# Shaping a nanobody against a FeoA-like protein

Our target was a bacterial protein containing a FeoA-like domain, from a family associated with ferrous iron transport. The site combined a charged helical stretch with strands bearing both hydrophobic and charged side chains.

The target sequence: MKKSNITAEKQLLLKKLSMANSGDEGRIVSVHGDNRFLSRITSMGLTIGSAINVIQNENKRPILVHARDTMIAINRKECEKILLEVMEK

The starting nanobody: QVQLVESGGALVQPGGSLRLSCAASGFTPSIFIARWYRQAPGKEREWVAGMRSIGGSTSYEDSVKGRFTISRDDARNTVYLQMNSLKPEDTAVYYCNVNFLPNYWGQGTQVTVSS

The two are predicted to dock like this:
Amino acid sequence: MKKSNITAEKQLLLKKLSMANSGDEGRIVSVHGDNRFLSRITSMGLTIGSAINVIQNENKRPILVHARDTMIAINRKECEKILLEVMEK
Amino acid sequence: QVQLVESGGALVQPGGSLRLSCAASGFTPSIFIARWYRQAPGKEREWVAGMRSIGGSTSYEDSVKGRFTISRDDARNTVYLQMNSLKPEDTAVYYCNVNFLPNYWGQGTQVTVSS
């Protein structure tokens, strides 16, 4: 059931995955890169509209996310190519 | 450099309609969150309407729901607010906000609803 959630839309913002915080919940709204990168990201279930939970983002380490029952570690350079629409905390 | 320019604000009678436009220049991507805010004299700016960056989902402040519609035309880089059944309490300066890293604001357009 869809409810008008004034708080959700009011609180949304865009953020690169590389800049996401642990606990961020959102969805993927853009992925850019060459075809090889796009194919690999898609095969992991990371597509436009996909829900994503940021589990861990520690300096100089790959970023750990949860998507479609899968835990995925993504290196930081790749995370700069993935744009999220997340709820501002 | 991105700039947002609102237009369409006017003096109208109660029950009338207006369409506000928010034109972007300086190049904007297709992925952005669009919002309208308003500020009445002596009050804080308040959120009026929003549109998610993909999927076209929209939401509205309760007092305008059913009367106002946010929309966008990507070919023209323009966000709209259609305002119907206007009431004196809708009198305010209306501001466009676009978020796509970073946030951008327009300078506002005055809407006055009065006999």

Every structure and outcome here was predicted, with no binding measurements involved. Numbering runs sequentially along each chain, rather than by an antibody scheme. Each candidate carried one or two swaps in the binder and was compared with the incumbent, the best design so far. Swaps were carried forward only when a candidate beat it.

## Arg52→Asn/Phe100→Leu

Arg52, in CDR2, lay against target Glu9 and Leu12 and formed a salt bridge with target Glu85, close to the like-charged target Arg27. Phe100, in CDR3, grazed target Leu14. The pair of swaps was predicted to impair binding. Leu100 stayed peripheral, while Asn52 scarcely reached the arginine's partners. The lost salt bridge was a plausible cause, though the swaps were not separated.

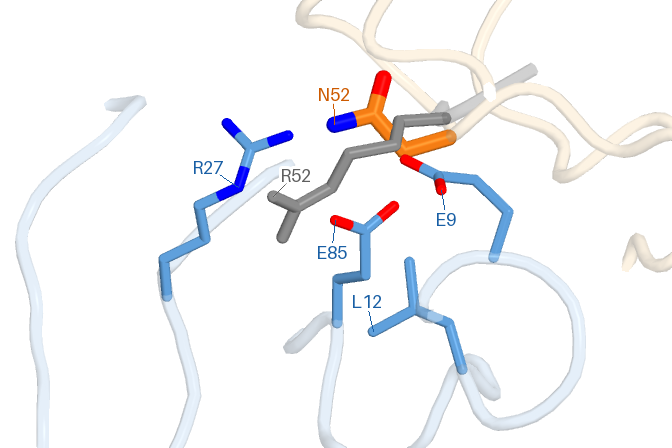
Arg52→Asn, with the old side chain in gray, the new in orange, and target Glu9, Leu12, Arg27 and Glu85 in blue. The close-ups each come from a single predicted structure, whose polar contacts are dashed; the text goes by what most predictions agree on, which may be fewer bonds.

## Ile33→Ala

In CDR1, Ile33 nestled against target Leu12, Leu13, Leu14 and Glu85. Trimming it to alanine brought a large predicted loss. No reliable pose emerged, perhaps because a methyl group could not cover that hydrophobic stretch.

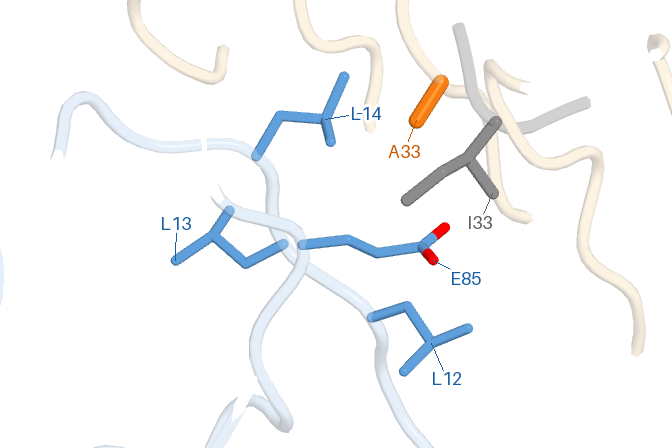
Ile33→Ala beside target Leu12, Leu13, Leu14 and Glu85.

## Ile54→Leu

Ile54, in CDR2, rested on target Val29. Moving its branch point, by swapping in leucine, was predicted to impair binding. Leu54 kept that contact and reached target Ile48, but binder Trp47 lost target Ile6, and binder Leu101 lost target Lys16. In this setting, the distant losses may have outweighed the local gain.

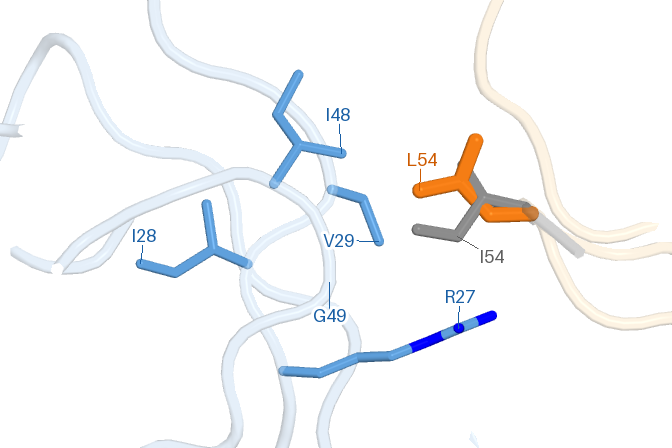
Ile54→Leu with target Arg27, Val29 and Ile48.

## Arg35→Asn/Ser53→Arg

Arg35, in CDR1, hydrogen-bonded to the backbone of target Glu9, Lys10 and Leu12, while Ser53, in CDR2, hydrogen-bonded to target Glu85. Replacing both produced a large predicted loss, and the complex could not be modelled with confidence. Asparagine may have been too short, arginine too bulky, or both.

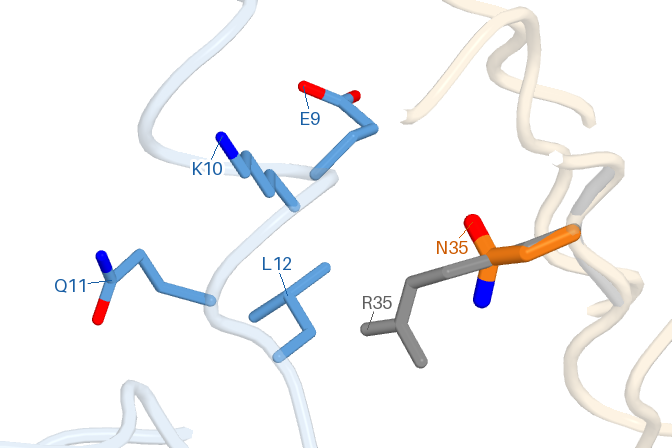
Arg35→Asn, laid onto the incumbent's pose, with target Glu9, Lys10, Gln11 and Leu12.

## Arg52→Tyr

Here tyrosine replaced the arginine that touched target Glu9, Leu12 and Glu85. This was predicted to impair binding severely. The binder found no dependable placement; a rigid, neutral ring probably made a poor substitute for a flexible cation between acidic residues.

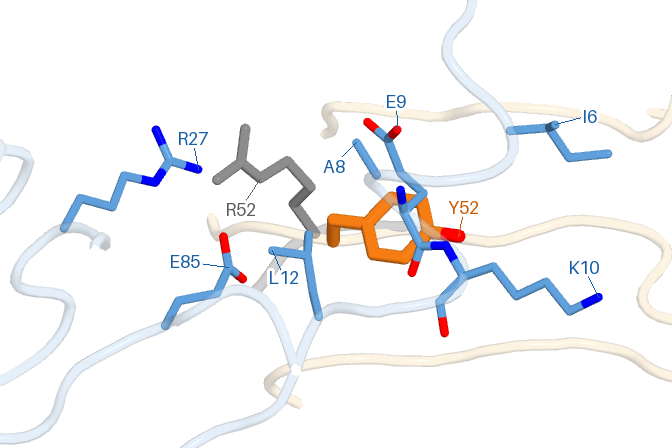
Arg52→Tyr, laid onto the incumbent's pose, near target Glu9, Leu12, Arg27 and Glu85.

## Phe32→Met

Phe32, in CDR1, only brushed target Leu14. Methionine there gave a predicted loss. It made the same glancing contact, while binder Ile31 gained target Leu14 and binder Leu101 lost target Lys16. The contacts offered no clear explanation, though the ring may have supported the loop's shape.

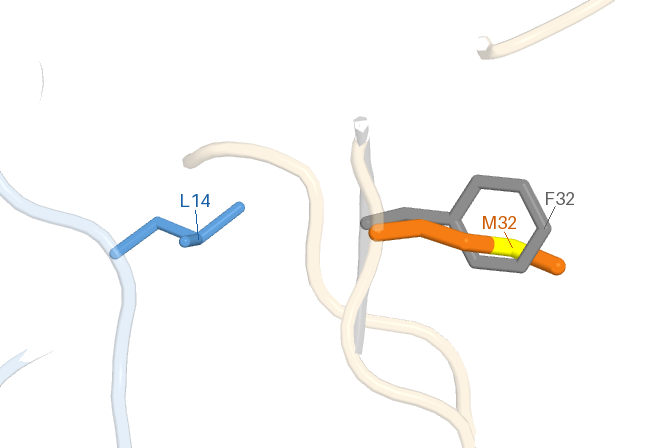
Phe32→Met beside target Leu14.

## Ile33→Thr/Phe100→Leu

Ile33 covered target Leu12 through Leu14 and touched target Glu85, whereas Phe100 skimmed target Leu14. For this candidate the predicted loss was large, with no trustworthy pose. Threonine is branched like isoleucine but smaller and polar, so the result fitted a need for hydrophobic bulk, as with alanine. Leu100 could also have contributed.

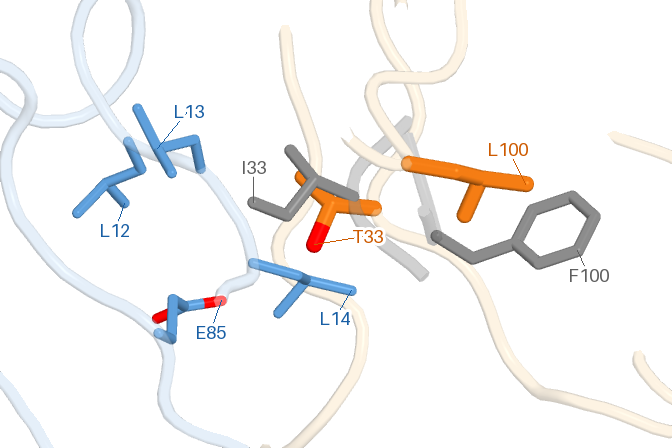
Ile33→Thr/Phe100→Leu, laid onto the incumbent's pose, with target Leu12, Leu13, Leu14 and Glu85.

## Gly55→Asp/Phe100→Tyr

Gly55, in CDR2, had no lasting target partner, and Phe100 sat at the edge of target Leu14. Together, the swaps were predicted to impair binding. Neither new residue engaged the target steadily, and binder Ser53 lost its hydrogen bonds to target Glu85. Replacing a flexible glycine may have distorted CDR2, although that swap was not tested alone.

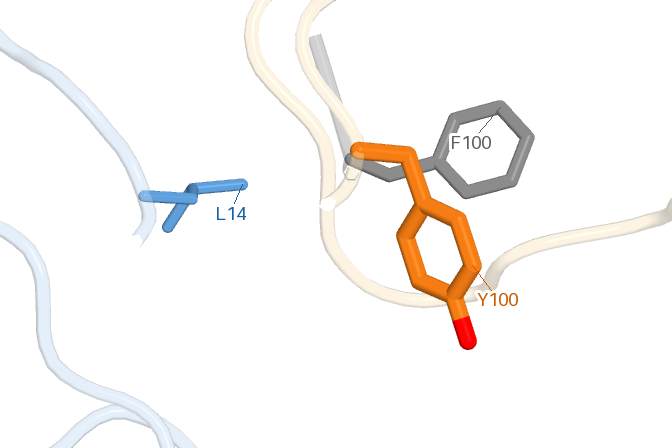
Phe100→Tyr with target Leu14.

## Gly56→Asp/Ser57→Met

Further along CDR2, Gly56 made no persistent contact and Ser57 grazed target Glu9. This candidate was predicted to improve binding, and it became the incumbent with both swaps. Asp56 formed a salt bridge with target Arg27, binder Arg52 added one with target Glu9, and Met57 had no regular partner. Better charge pairing was the likely reason, though neither swap could take sole credit.

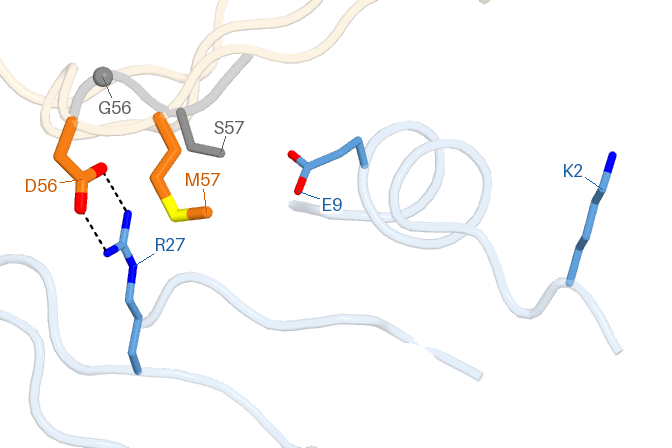
Gly56→Asp/Ser57→Met with target Lys2, Glu9 and Arg27.

## Arg52→Lys

Arg52 now bridged target Glu9 and Glu85 while touching target Leu12. Lysine, another cation, gave a large predicted loss. It touched the same residues but formed neither salt bridge, and binder Asp56 lost its bridge to target Arg27. Charge alone seemed insufficient: the network probably depended on arginine's broad guanidinium group.

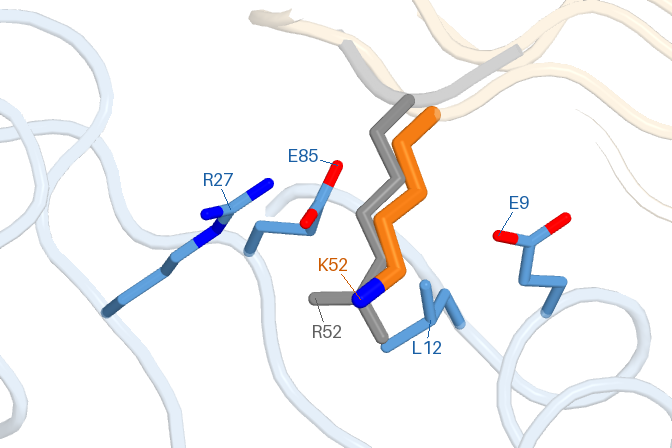
Arg52→Lys among target Glu9, Leu12, Arg27 and Glu85.

## Asn99→Thr

Asn99, in CDR3, leaned on target Leu13 and hydrogen-bonded to the backbone of target Leu14. A predicted loss followed the swap to threonine. The hydrogen bond disappeared, leaving only a faint touch on target Leu14, presumably because the hydroxyl could not reach as far as the amide.

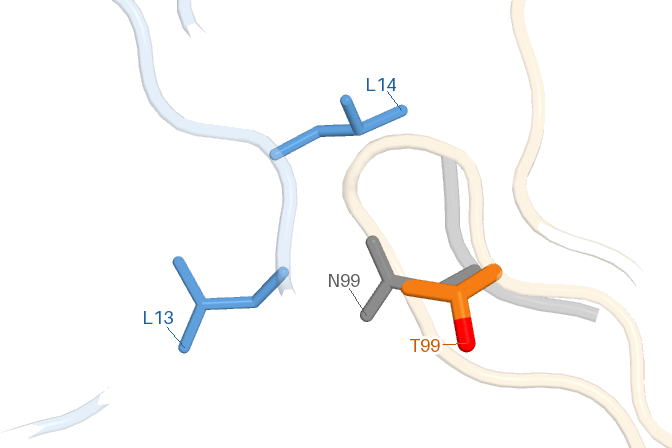
Asn99→Thr beside target Leu13 and Leu14.

## Arg35→Lys/Asp56→Asn

Arg35 held the backbone of target Glu9 and Leu12 and lay along target Lys10; Asp56 paired with target Arg27. These swaps were predicted to impair binding greatly. Lys35 kept only the bond to target Leu12, and neutral Asn56 had no stable contact. Either the reduced hydrogen bonding or the missing salt bridge could have been responsible.

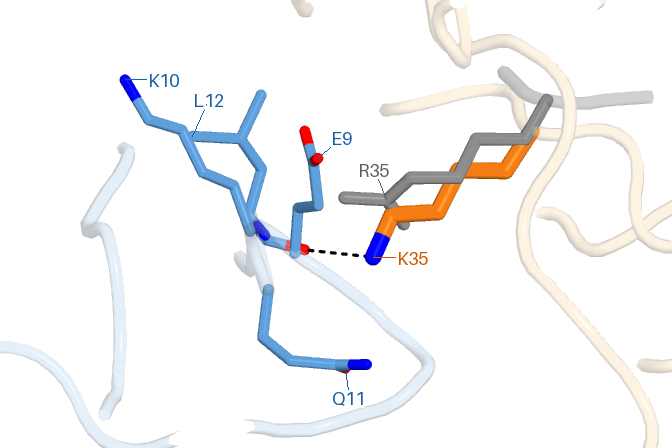
Arg35→Lys with target Glu9, Lys10, Gln11 and Leu12.

## Asp56→Glu

This swap added a methylene to Asp56, the partner of target Arg27. The result was a large predicted loss. Glu56 carried the same charge but made no sustained contact, suggesting that the salt bridge required aspartate's shorter geometry.

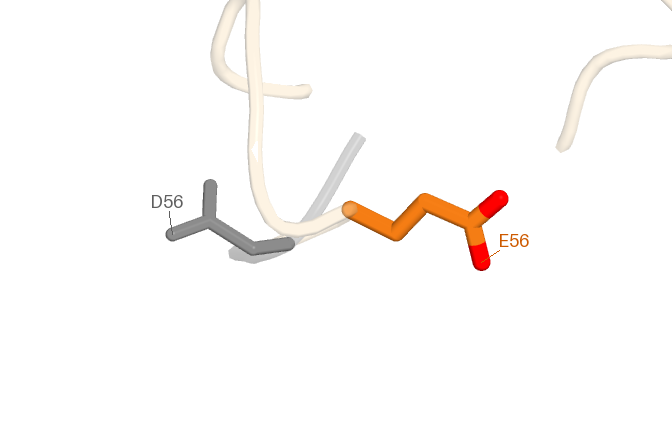
Asp56→Glu, with the old binder laid onto the new pose and no target residue close enough to draw.

## Ile31→Leu

Ile31, in CDR1, sat on a hydrophobic patch formed by target Leu14, Val29 and Leu83. Its isomer leucine was predicted to impair binding sharply. Leu31 retained only target Val29, so the fit apparently depended on shape as well as hydrophobicity.

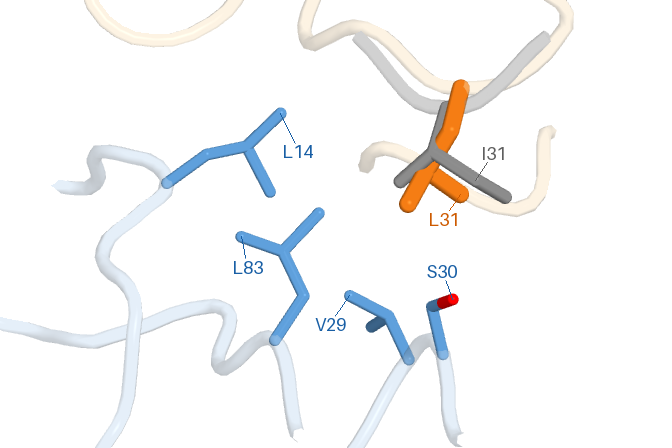
Ile31→Leu with target Leu14, Val29, Ser30 and Leu83.

## Ile31→Trp/Asn99→Leu

Ile31 occupied that same patch, and Asn99 touched target Leu13 and bonded to the backbone of target Leu14. Swapping both led to a large predicted loss, without a credible pose. Tryptophan may have crowded the patch, and leucine's side chain could not hydrogen-bond, but their shares of the effect remained unknown.

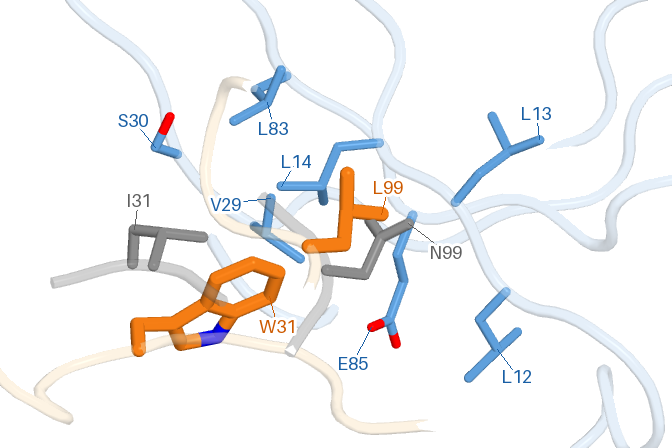
Ile31→Trp/Asn99→Leu near target Leu13, Leu14, Val29 and Leu83.

## Ile54→Leu, alongside Asp56 and Met57

In the current incumbent, Ile54 contacted target Arg27 as well as Val29. Leucine brought a predicted gain and was carried forward. It kept both contacts and added target Ile48.

Recall that this very swap had been a predicted loss in the starting design. The intervening swaps at binder positions 56 and 57 may have settled CDR2 where leucine's reach could pay off.

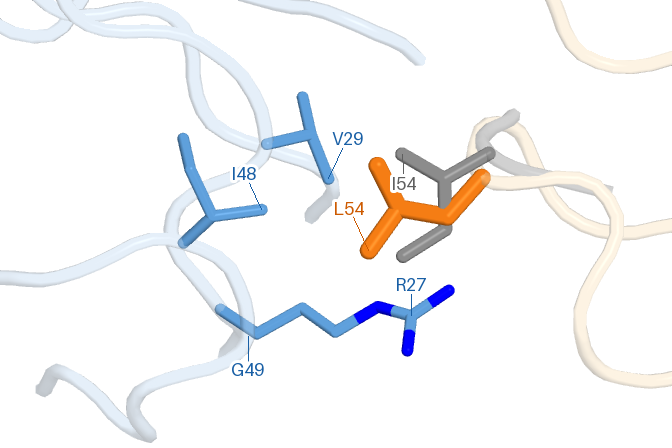
Ile54→Leu with target Arg27, Val29, Ile48 and Gly49.

## Phe100→Tyr

Phe100 still only brushed target Leu14. Adding a hydroxyl left predicted binding essentially unchanged, and the incumbent stayed. Tyr100 made the same light contact, so the hydroxyl seemingly neither found a partner nor got in the way.

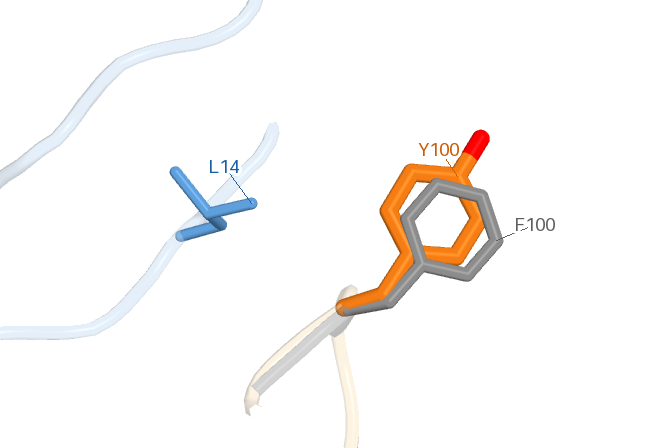
Phe100→Tyr beside target Leu14.

## Pro102→Lys

Pro102, in CDR3, had no consistent contact with the target. Lysine was predicted to improve binding, making this candidate the incumbent. Lys102 had no steady partner either, so direct contacts did not explain the gain. Its neighbour Leu101 shifted from target Leu14 to target Lys15 and Lys16, while binder Ser53 replaced Ile31 against target Leu14. Removing proline's backbone constraint may have let the loop settle differently.

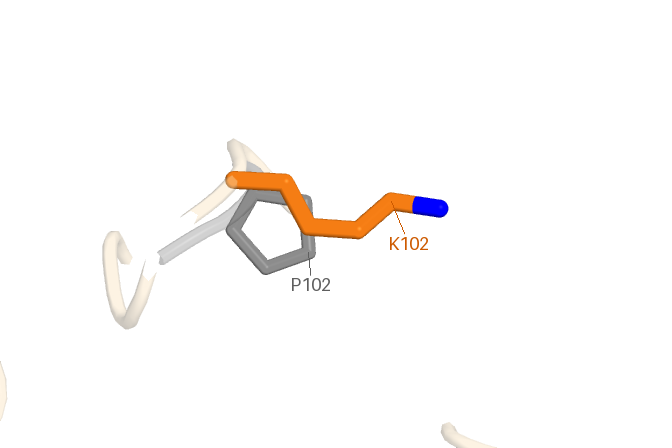
Pro102→Lys, with no target residue near enough to draw.

## Ser53→Asp/Asp56→Glu

Ser53 touched target Leu14 and hydrogen-bonded to target Glu85, while Asp56 bridged to target Arg27. The combination gave a predicted loss. Asp53 took over the salt bridge but sat near the like-charged target Glu85, and Glu56 again lacked a partner. Binder Leu54 also lost its contacts. Repulsion and a displaced CDR2 probably outweighed the replacement bridge.

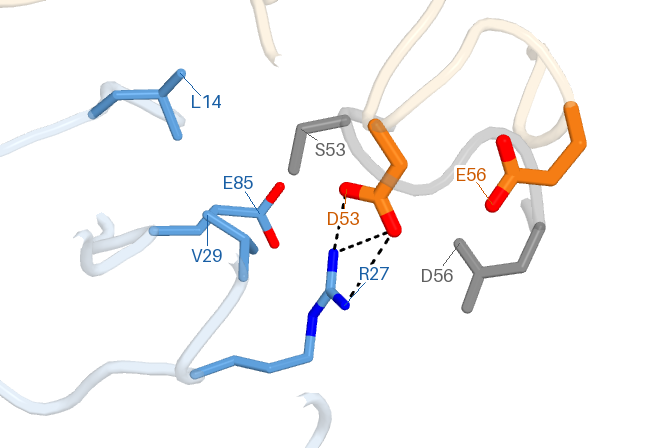
Ser53→Asp/Asp56→Glu with target Leu14, Arg27, Val29 and Glu85.

## Ile54→Leu/Gly56→Asp/Ser57→Met/Pro102→Lys

The best design overall carried these four swaps. It showed a large predicted gain over the start, with a confidently modelled interface.

Its sequence: QVQLVESGGALVQPGGSLRLSCAASGFTPSIFIARWYRQAPGKEREWVAGMRSLGDMTSYEDSVKGRFTISRDDARNTVYLQMNSLKPEDTAVYYCNVNFLKNYWGQGTQVTVSS

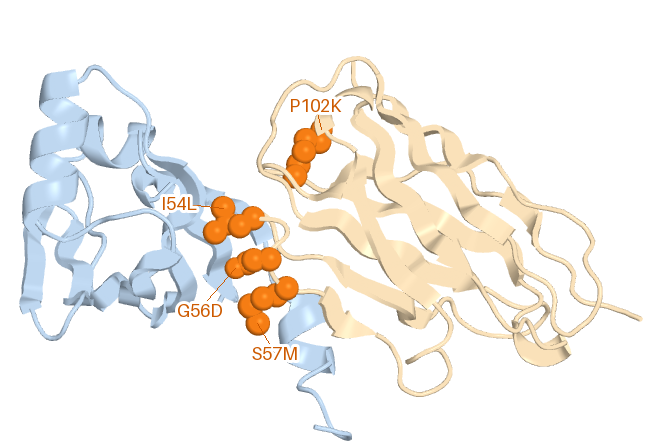
The whole final complex, with the target pale blue, the binder pale orange and the side chains that differ from the start as orange spheres.

So what did this target want? On its hydrophobic strands, the predictions favored closely fitted aliphatic side chains: binder Ile33 over target Leu12 through Leu14, binder Ile31 on target Val29, and binder Leu54 reaching target Ile48, provided the binder also carried Asp56 and Met57. Binder Trp47 and Leu101 added packing but were never varied.

For polar contacts, they favored binder Arg35 and Asn99 against the target backbone, binder Arg52 between target Glu9 and Glu85, a small neutral Ser53 beside target Glu85, and binder Asp56 opposite target Arg27. Away from direct contact, they preferred lysine to proline at binder position 102 and phenylalanine to methionine at 32, and accepted either phenylalanine or tyrosine at 100.

The predictions argued against shrinking binder Ile33 or Asn99 and, less certainly because those swaps came in pairs, against acids at binder positions 53 and 55. Above all, they warned against treating similar residues as interchangeable: Arg52→Lys, Asp56→Glu and Ile31→Leu each preserved the general chemistry, yet each brought a large predicted loss.